# Designing a nanobody against NinB

The target is the NinB protein.

Target sequence: MIKFNLTRMNLPLLITKLKELDFSKVWKVQVTERKPIRNLSQNDLYWAILEGISDHLGYTKDEIHELLKYKYLKYAKEVAGQPVVVVPSTSDLDTKQFAEYIENVLSFANEYGCSFQDGLPQHQAH

Starting nanobody, numbered sequentially along the chain: QVQLQESGGGLVQPGGSLRLSCAASGTTIRNRLMGWYRQAPGKERELVASIAKGGKTYYAESVEGRFTISRDNVKNTLYLQMNSLKPEDTAMYYCRDVFTDSWGQGTQVTVSS

All structures and changes in binding described here are predicted, not measured.

## L to V at position 33, A to F at position 52

The predicted consequence of L to V at position 33 in CDR1, with A to F at position 52 in CDR2, is greatly weakened binding. In the starting binder, L33 lies against target L57, Y59, F108 and Y112, and A52 shares the contact with target L57 and Y59. The variant cannot be placed reliably. Valine may leave a gap, or phenylalanine may crowd this hydrophobic patch. The starting sequence remains the working design.

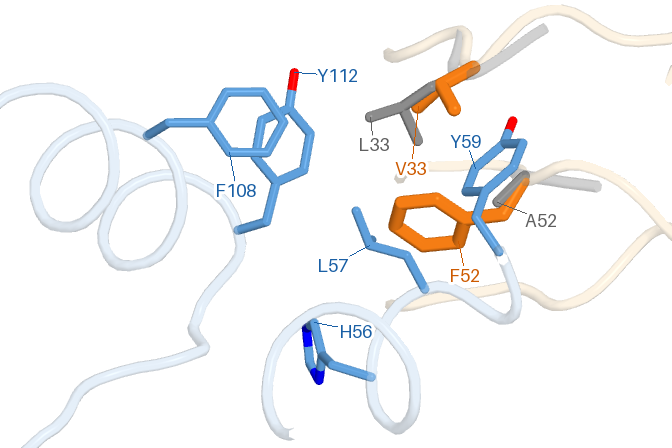
L to V at position 33 and A to F at position 52, with old side chains gray, new ones orange, and target H56, L57, Y59, F108 and Y112 blue. The close-ups each come from a single predicted structure, whose polar contacts are dashed; some don't hold up in repeat predictions, and the text doesn't count them.

## L to Y at position 33

Bearing L to Y at position 33, the binder is predicted to bind less strongly. No dependable pose shows what replaces leucine's contacts, but a larger, rigid ring may fit poorly among the target's aromatic side chains. L33 stays.

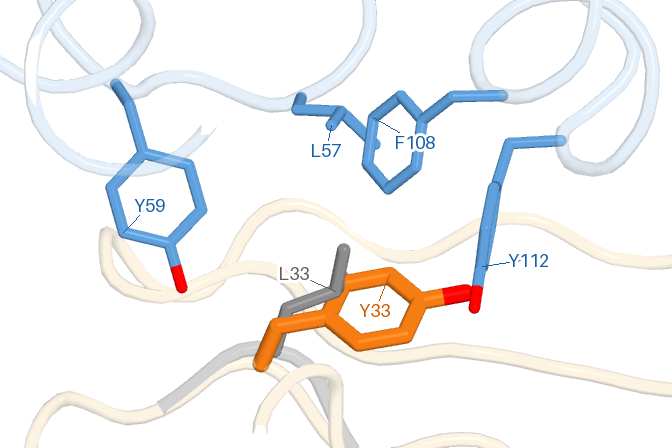
L to Y at position 33, beside target L57, Y59, F108 and Y112.

## K to H at position 53

Following K to H at position 53 in CDR2, the target is expected to be bound better than by the working design. Histidine gives up lysine's salt bridge to target E63 but keeps the packing and backbone hydrogen bond with target Y59. It adds hydrogen bonds to the backbone of target L57 and G58, and rests against that glycine. A close fit to this loop seems worth more than the charge pair. H53 is carried forward.

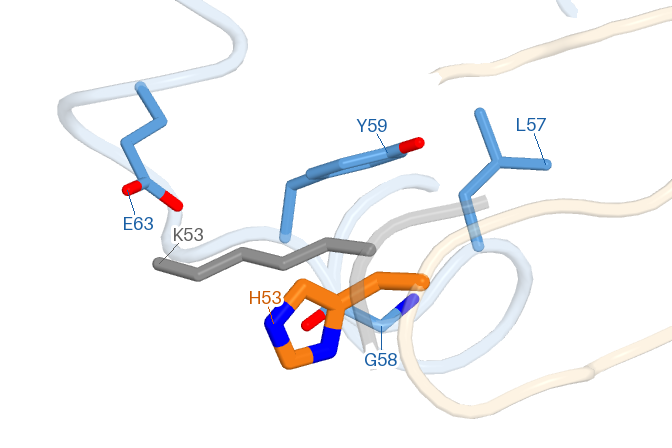
K to H at position 53, beside target L57, G58, Y59 and E63.

## H to N at position 53, K to R at position 56

Changing H to N at position 53 and K to R at position 56 is predicted to enhance affinity over the working design. Asparagine, whose amide can mimic histidine's hydrogen bonding, keeps all the same contacts. Binder R56, also in CDR2, lies against target L57 and G58 as lysine does, but lacks its hydrogen bond to the backbone of target D55. These contacts do not explain the gain. Both changes join the working design.

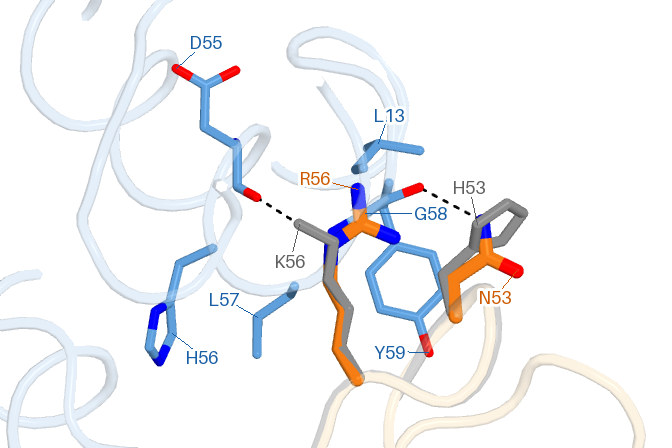
H to N at position 53 and K to R at position 56, with target D55 through Y59.

## V to L at position 98

Given V to L at position 98 in CDR3, we would expect sharply diminished binding. Binder V98 sits against target Y112, while the leucine variant has no trustworthy pose. Both residues are hydrophobic, so the difficulty may be leucine's extra length or different branching. V98 is retained.

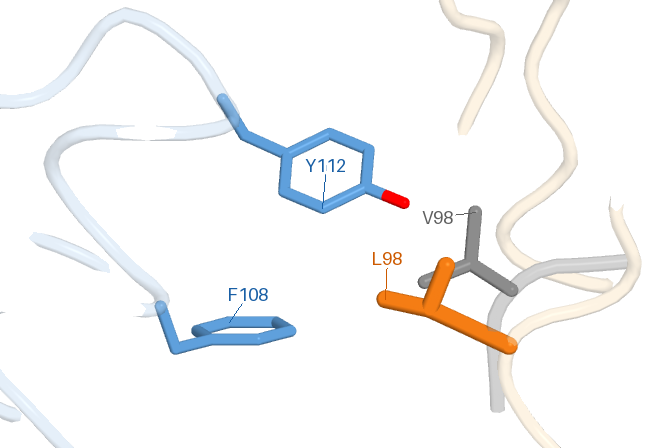
V to L at position 98, near target F108 and Y112.

## R to P at position 56, F to G at position 99

Combining R to P at position 56 with F to G at position 99 likely disfavors complex formation severely, and the modelled placement is uncertain. Glycine removes the CDR3 ring that covers target L67 and F108. Proline replaces the arginine lying along target L57 and G58 and restricts the backbone. Either could be responsible, and neither is kept.

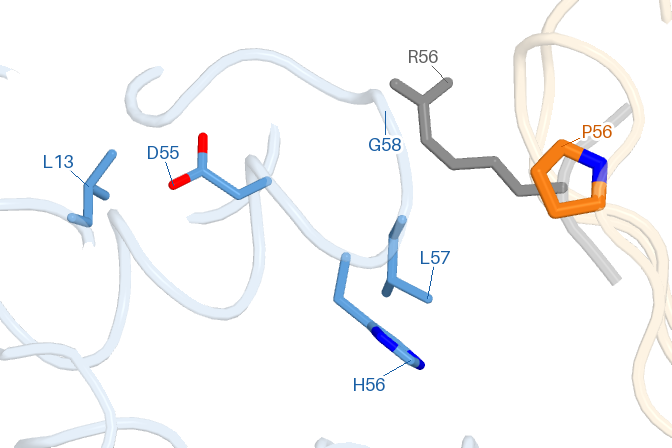
R to P at position 56, near target D55, H56, L57 and G58.

## N to K at position 53

The computed result of N to K at position 53 is weaker binding. Lysine recovers the salt bridge to target E63 but loses the hydrogen bonds to the backbone of target L57 and G58. Binder A52 also slips off target L57, and binder R56 off target G58, although contacts form elsewhere. Again, fitting the loop appears to outweigh pairing charges, and N53 stays.

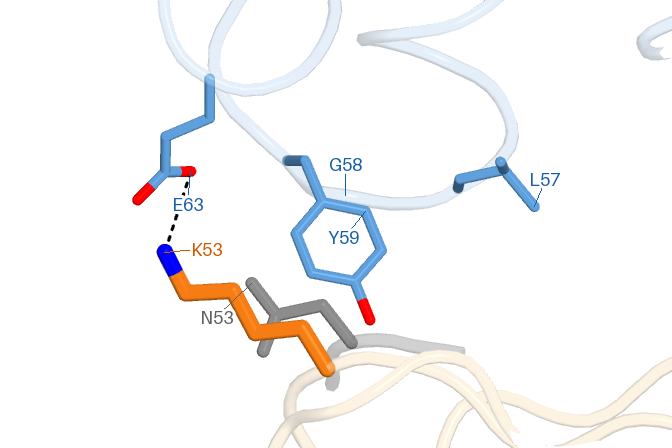
N to K at position 53, with target L57, G58, Y59 and E63.

## L to I at position 33, Y to S at position 58

With L to I at position 33 and Y to S at position 58, the binder is predicted to bind far less strongly. No clear pose emerges. Isoleucine branches closer to the backbone than leucine and may sit badly on the hydrophobic patch, while serine removes the CDR2 ring resting on target Y112 and G113. The effects cannot be separated, and both changes are dropped.

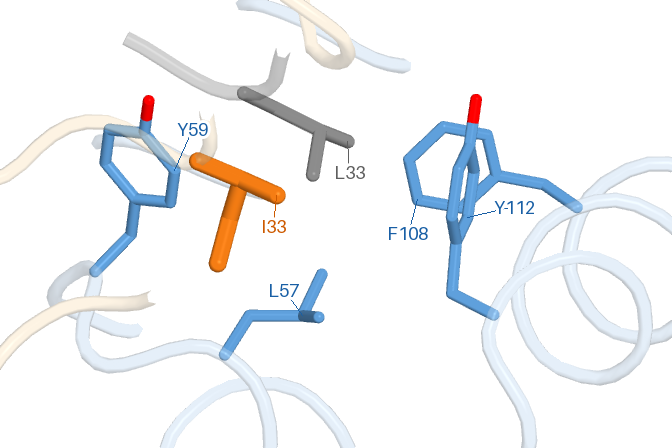
L to I at position 33, among target L57, Y59, F108 and Y112.

## F to Y at position 99

After F to Y at position 99, the target is expected to be bound much worse than by the working design. The ring still meets target L67, but trades target F108 for Y70. The added hydroxyl may be unwelcome in a nonpolar site, forcing the ring to move. F99 remains.

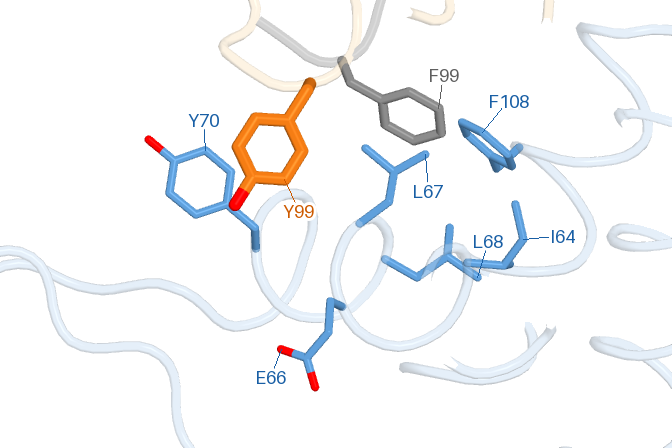
F to Y at position 99, with target L67, L68, Y70 and F108.

## R to L at position 32, F to S at position 99

Changing R to L at position 32 and F to S at position 99 is predicted to reduce affinity greatly. Binder R32, in CDR1, only grazes target Y59, whereas binder F99 presses against target L67 and F108. Losing the ring is the more plausible cause, though the changes are paired and the variant's position is unresolved. Neither is adopted.

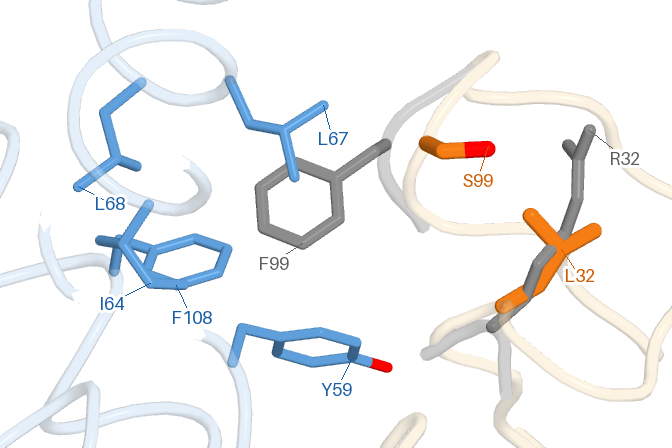
R to L at position 32 and F to S at position 99, with target Y59, L67 and F108.

## N to D at position 31, L to Q at position 33

Given N to D at position 31 and L to Q at position 33, much poorer binding is expected, with no reliable pose. Binder N31 makes a backbone hydrogen bond with target Y59, which aspartate could in principle keep. Glutamine brings a polar amide to leucine's hydrophobic site, a plausible cost, though aspartate's charge may also contribute. The working design is unchanged.

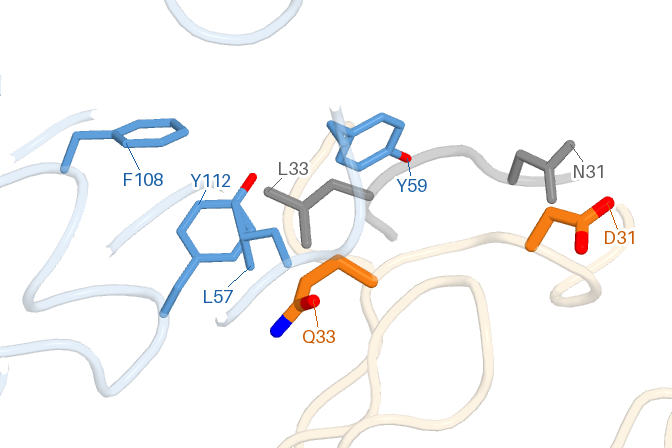
N to D at position 31 and L to Q at position 33, with target L57, Y59, F108 and Y112.

## L to R at position 33

Changing L to R at position 33 likely disfavors complex formation strongly. The predicted placement is unreliable, but a long, charged side chain would be costly to bury between target L57 and F108. Together with the tyrosine design, this suggests that leucine's size and nonpolar character both suit the site. L33 is kept.

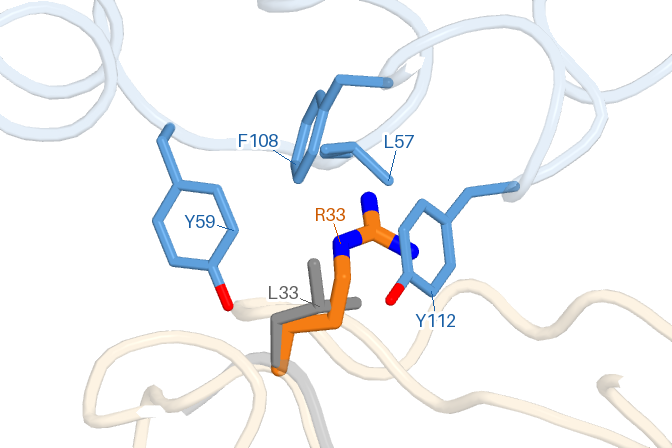
L to R at position 33, beside target L57, Y59, F108 and Y112.

## R to W at position 32, Y to E at position 58

The predicted effect of R to W at position 32 with Y to E at position 58 is weakened binding. Binder W32 gains a backbone hydrogen bond with target Y59 as binder N31 loses its own. Glutamate bonds to target H56 but gives up tyrosine's packing against target Y112 and G113, and binder L33 leaves target L57. The new contacts apparently do not repay the lost packing, so both changes are discarded.

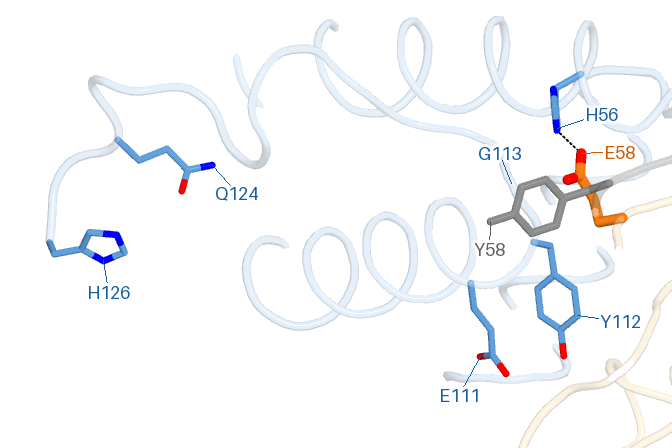
Y to E at position 58, with target H56, Y112 and G113.

## S to I at position 50

Carrying S to I at position 50 in CDR2, the binder is predicted to hold the target less tightly. Isoleucine touches target Y112 as serine does, but binder L33 and Y58 both lose that ring, the latter turning to target H56. Binder A52 also loses target Y59. Extra bulk seems to displace well-seated neighbours, and S50 stays.

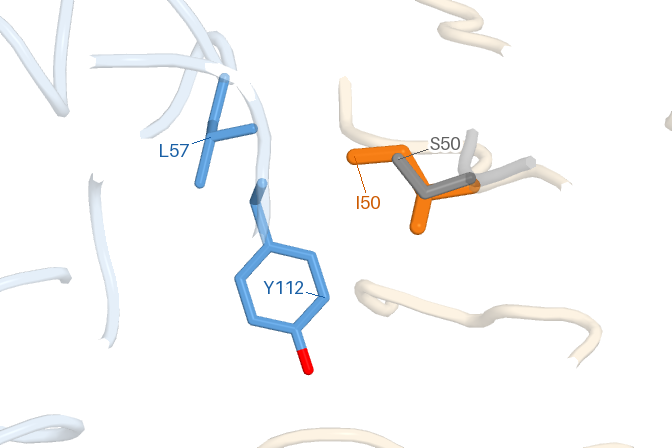
S to I at position 50, near target L57 and Y112.

## A to Y at position 52, N to K at position 53

Following A to Y at position 52 and N to K at position 53, the target is expected to be bound far worse than by the working design. The variant finds no convincing pose. Lysine alone carries a smaller penalty, suggesting that tyrosine adds to it, perhaps by overfilling alanine's space beside target L57 and Y59. Neither change is kept.

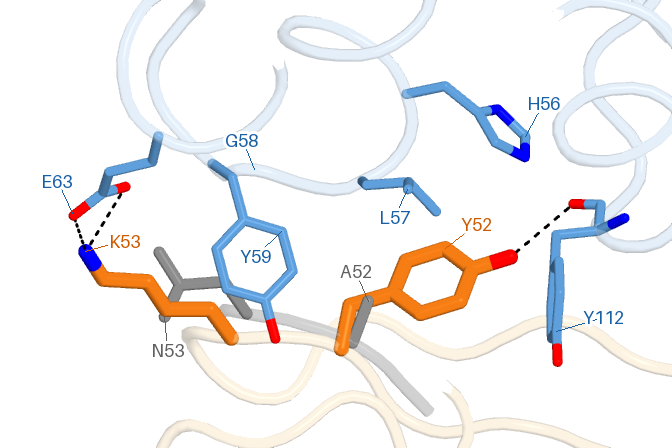
A to Y at position 52 and N to K at position 53, with target L57, G58, Y59 and E63.

## A to G at position 52, N to Q at position 53

Changing A to G at position 52 and N to Q at position 53 is predicted to lower affinity markedly. Without alanine's methyl group, glycine scarcely reaches target L57 and Y59. Glutamine, one carbon longer than asparagine, keeps most contacts but loses the hydrogen bond to the backbone of target G58. Both losses may matter, and the pair is set aside.

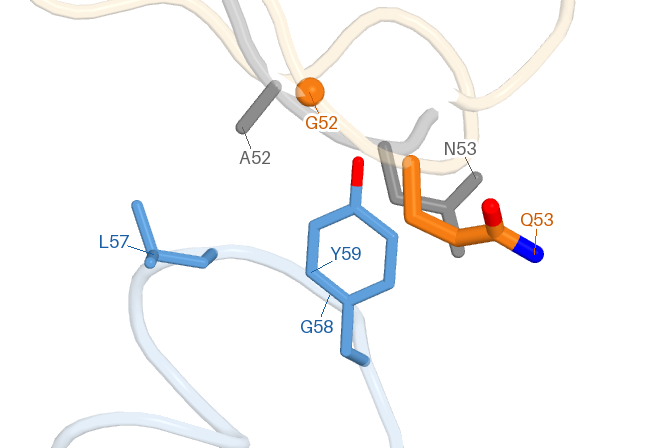
A to G at position 52 and N to Q at position 53, with target L57, G58 and Y59.

## Y to F at position 58, F to W at position 99

Given Y to F at position 58 and F to W at position 99, we would expect diminished binding. Binder F58 still covers target Y112 and G113, while binder W99 keeps target L67 and F108 and adds L68. The contacts offer no explanation for the decline. The working design retains Y58 and F99.

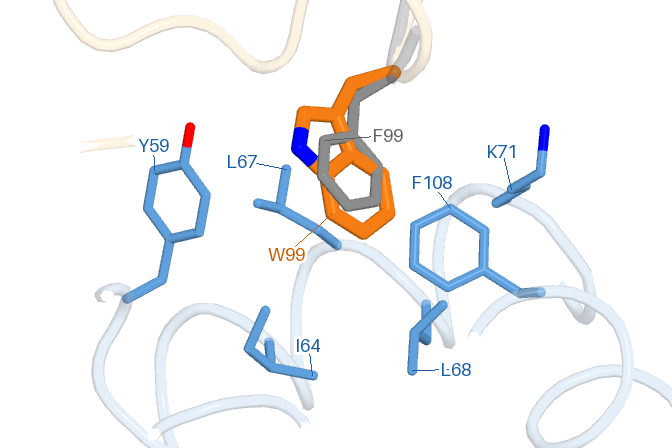
F to W at position 99, with target L67, L68 and F108.

## G to S at position 55, T to S at position 100

Pairing G to S at position 55 with T to S at position 100 is predicted to favor complex formation. Neither position, in CDR2 and CDR3 respectively, has a lasting target contact before or after, so contacts do not explain the gain. An indirect effect on loop shape is possible. Both changes are carried forward.

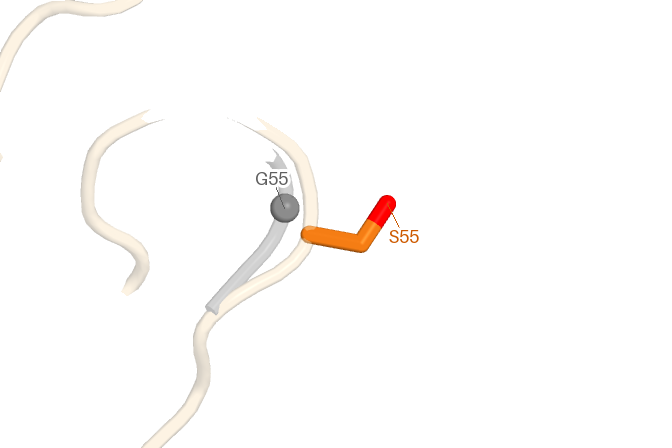
G to S at position 55, with no target residue near enough to draw.

## What NinB wants from a binder

The best design overall: QVQLQESGGGLVQPGGSLRLSCAASGTTIRNRLMGWYRQAPGKERELVASIANGSRTYYAESVEGRFTISRDNVKNTLYLQMNSLKPEDTAMYYCRDVFSDSWGQGTQVTVSS

It differs from the start by N53, S55, R56 and S100 and is predicted to bind far better, with moderate confidence in the modelled interface.

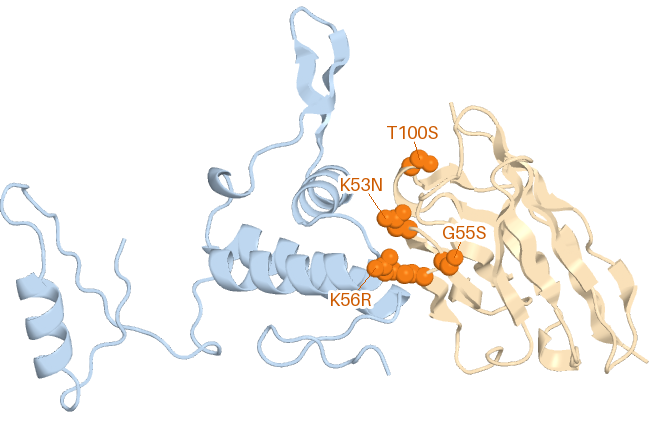
The final complex, with the target pale blue, the binder pale orange and side chains that differ from the start as orange spheres.

The predictions favor closely fitted side chains over target L57, Y59, F108 and Y112. On the binder, that means leucine at position 33, small residues at 50 and 52, valine at 98 and probably an aromatic ring at 58. Phenylalanine at 99 extends the cover to target L67. Binder framework residues Y37 and L47 also meet target E111 and Y112, though no design tests them.

Along target L57 to Y59, the predictions favor a compact hydrogen-bonding residue, asparagine or histidine, at binder position 53 over a lysine reaching for target E63. Binder R56, S55 and S100 belong to favorable pairs of changes, so their individual value is unknown.

The predictions argue against charge or a large ring at binder position 33, added bulk at 50, 52 or 98, and a hydroxyl on the ring at 99. Even conservative changes can be costly on this surface, where shape appears to matter as much as hydrophobicity.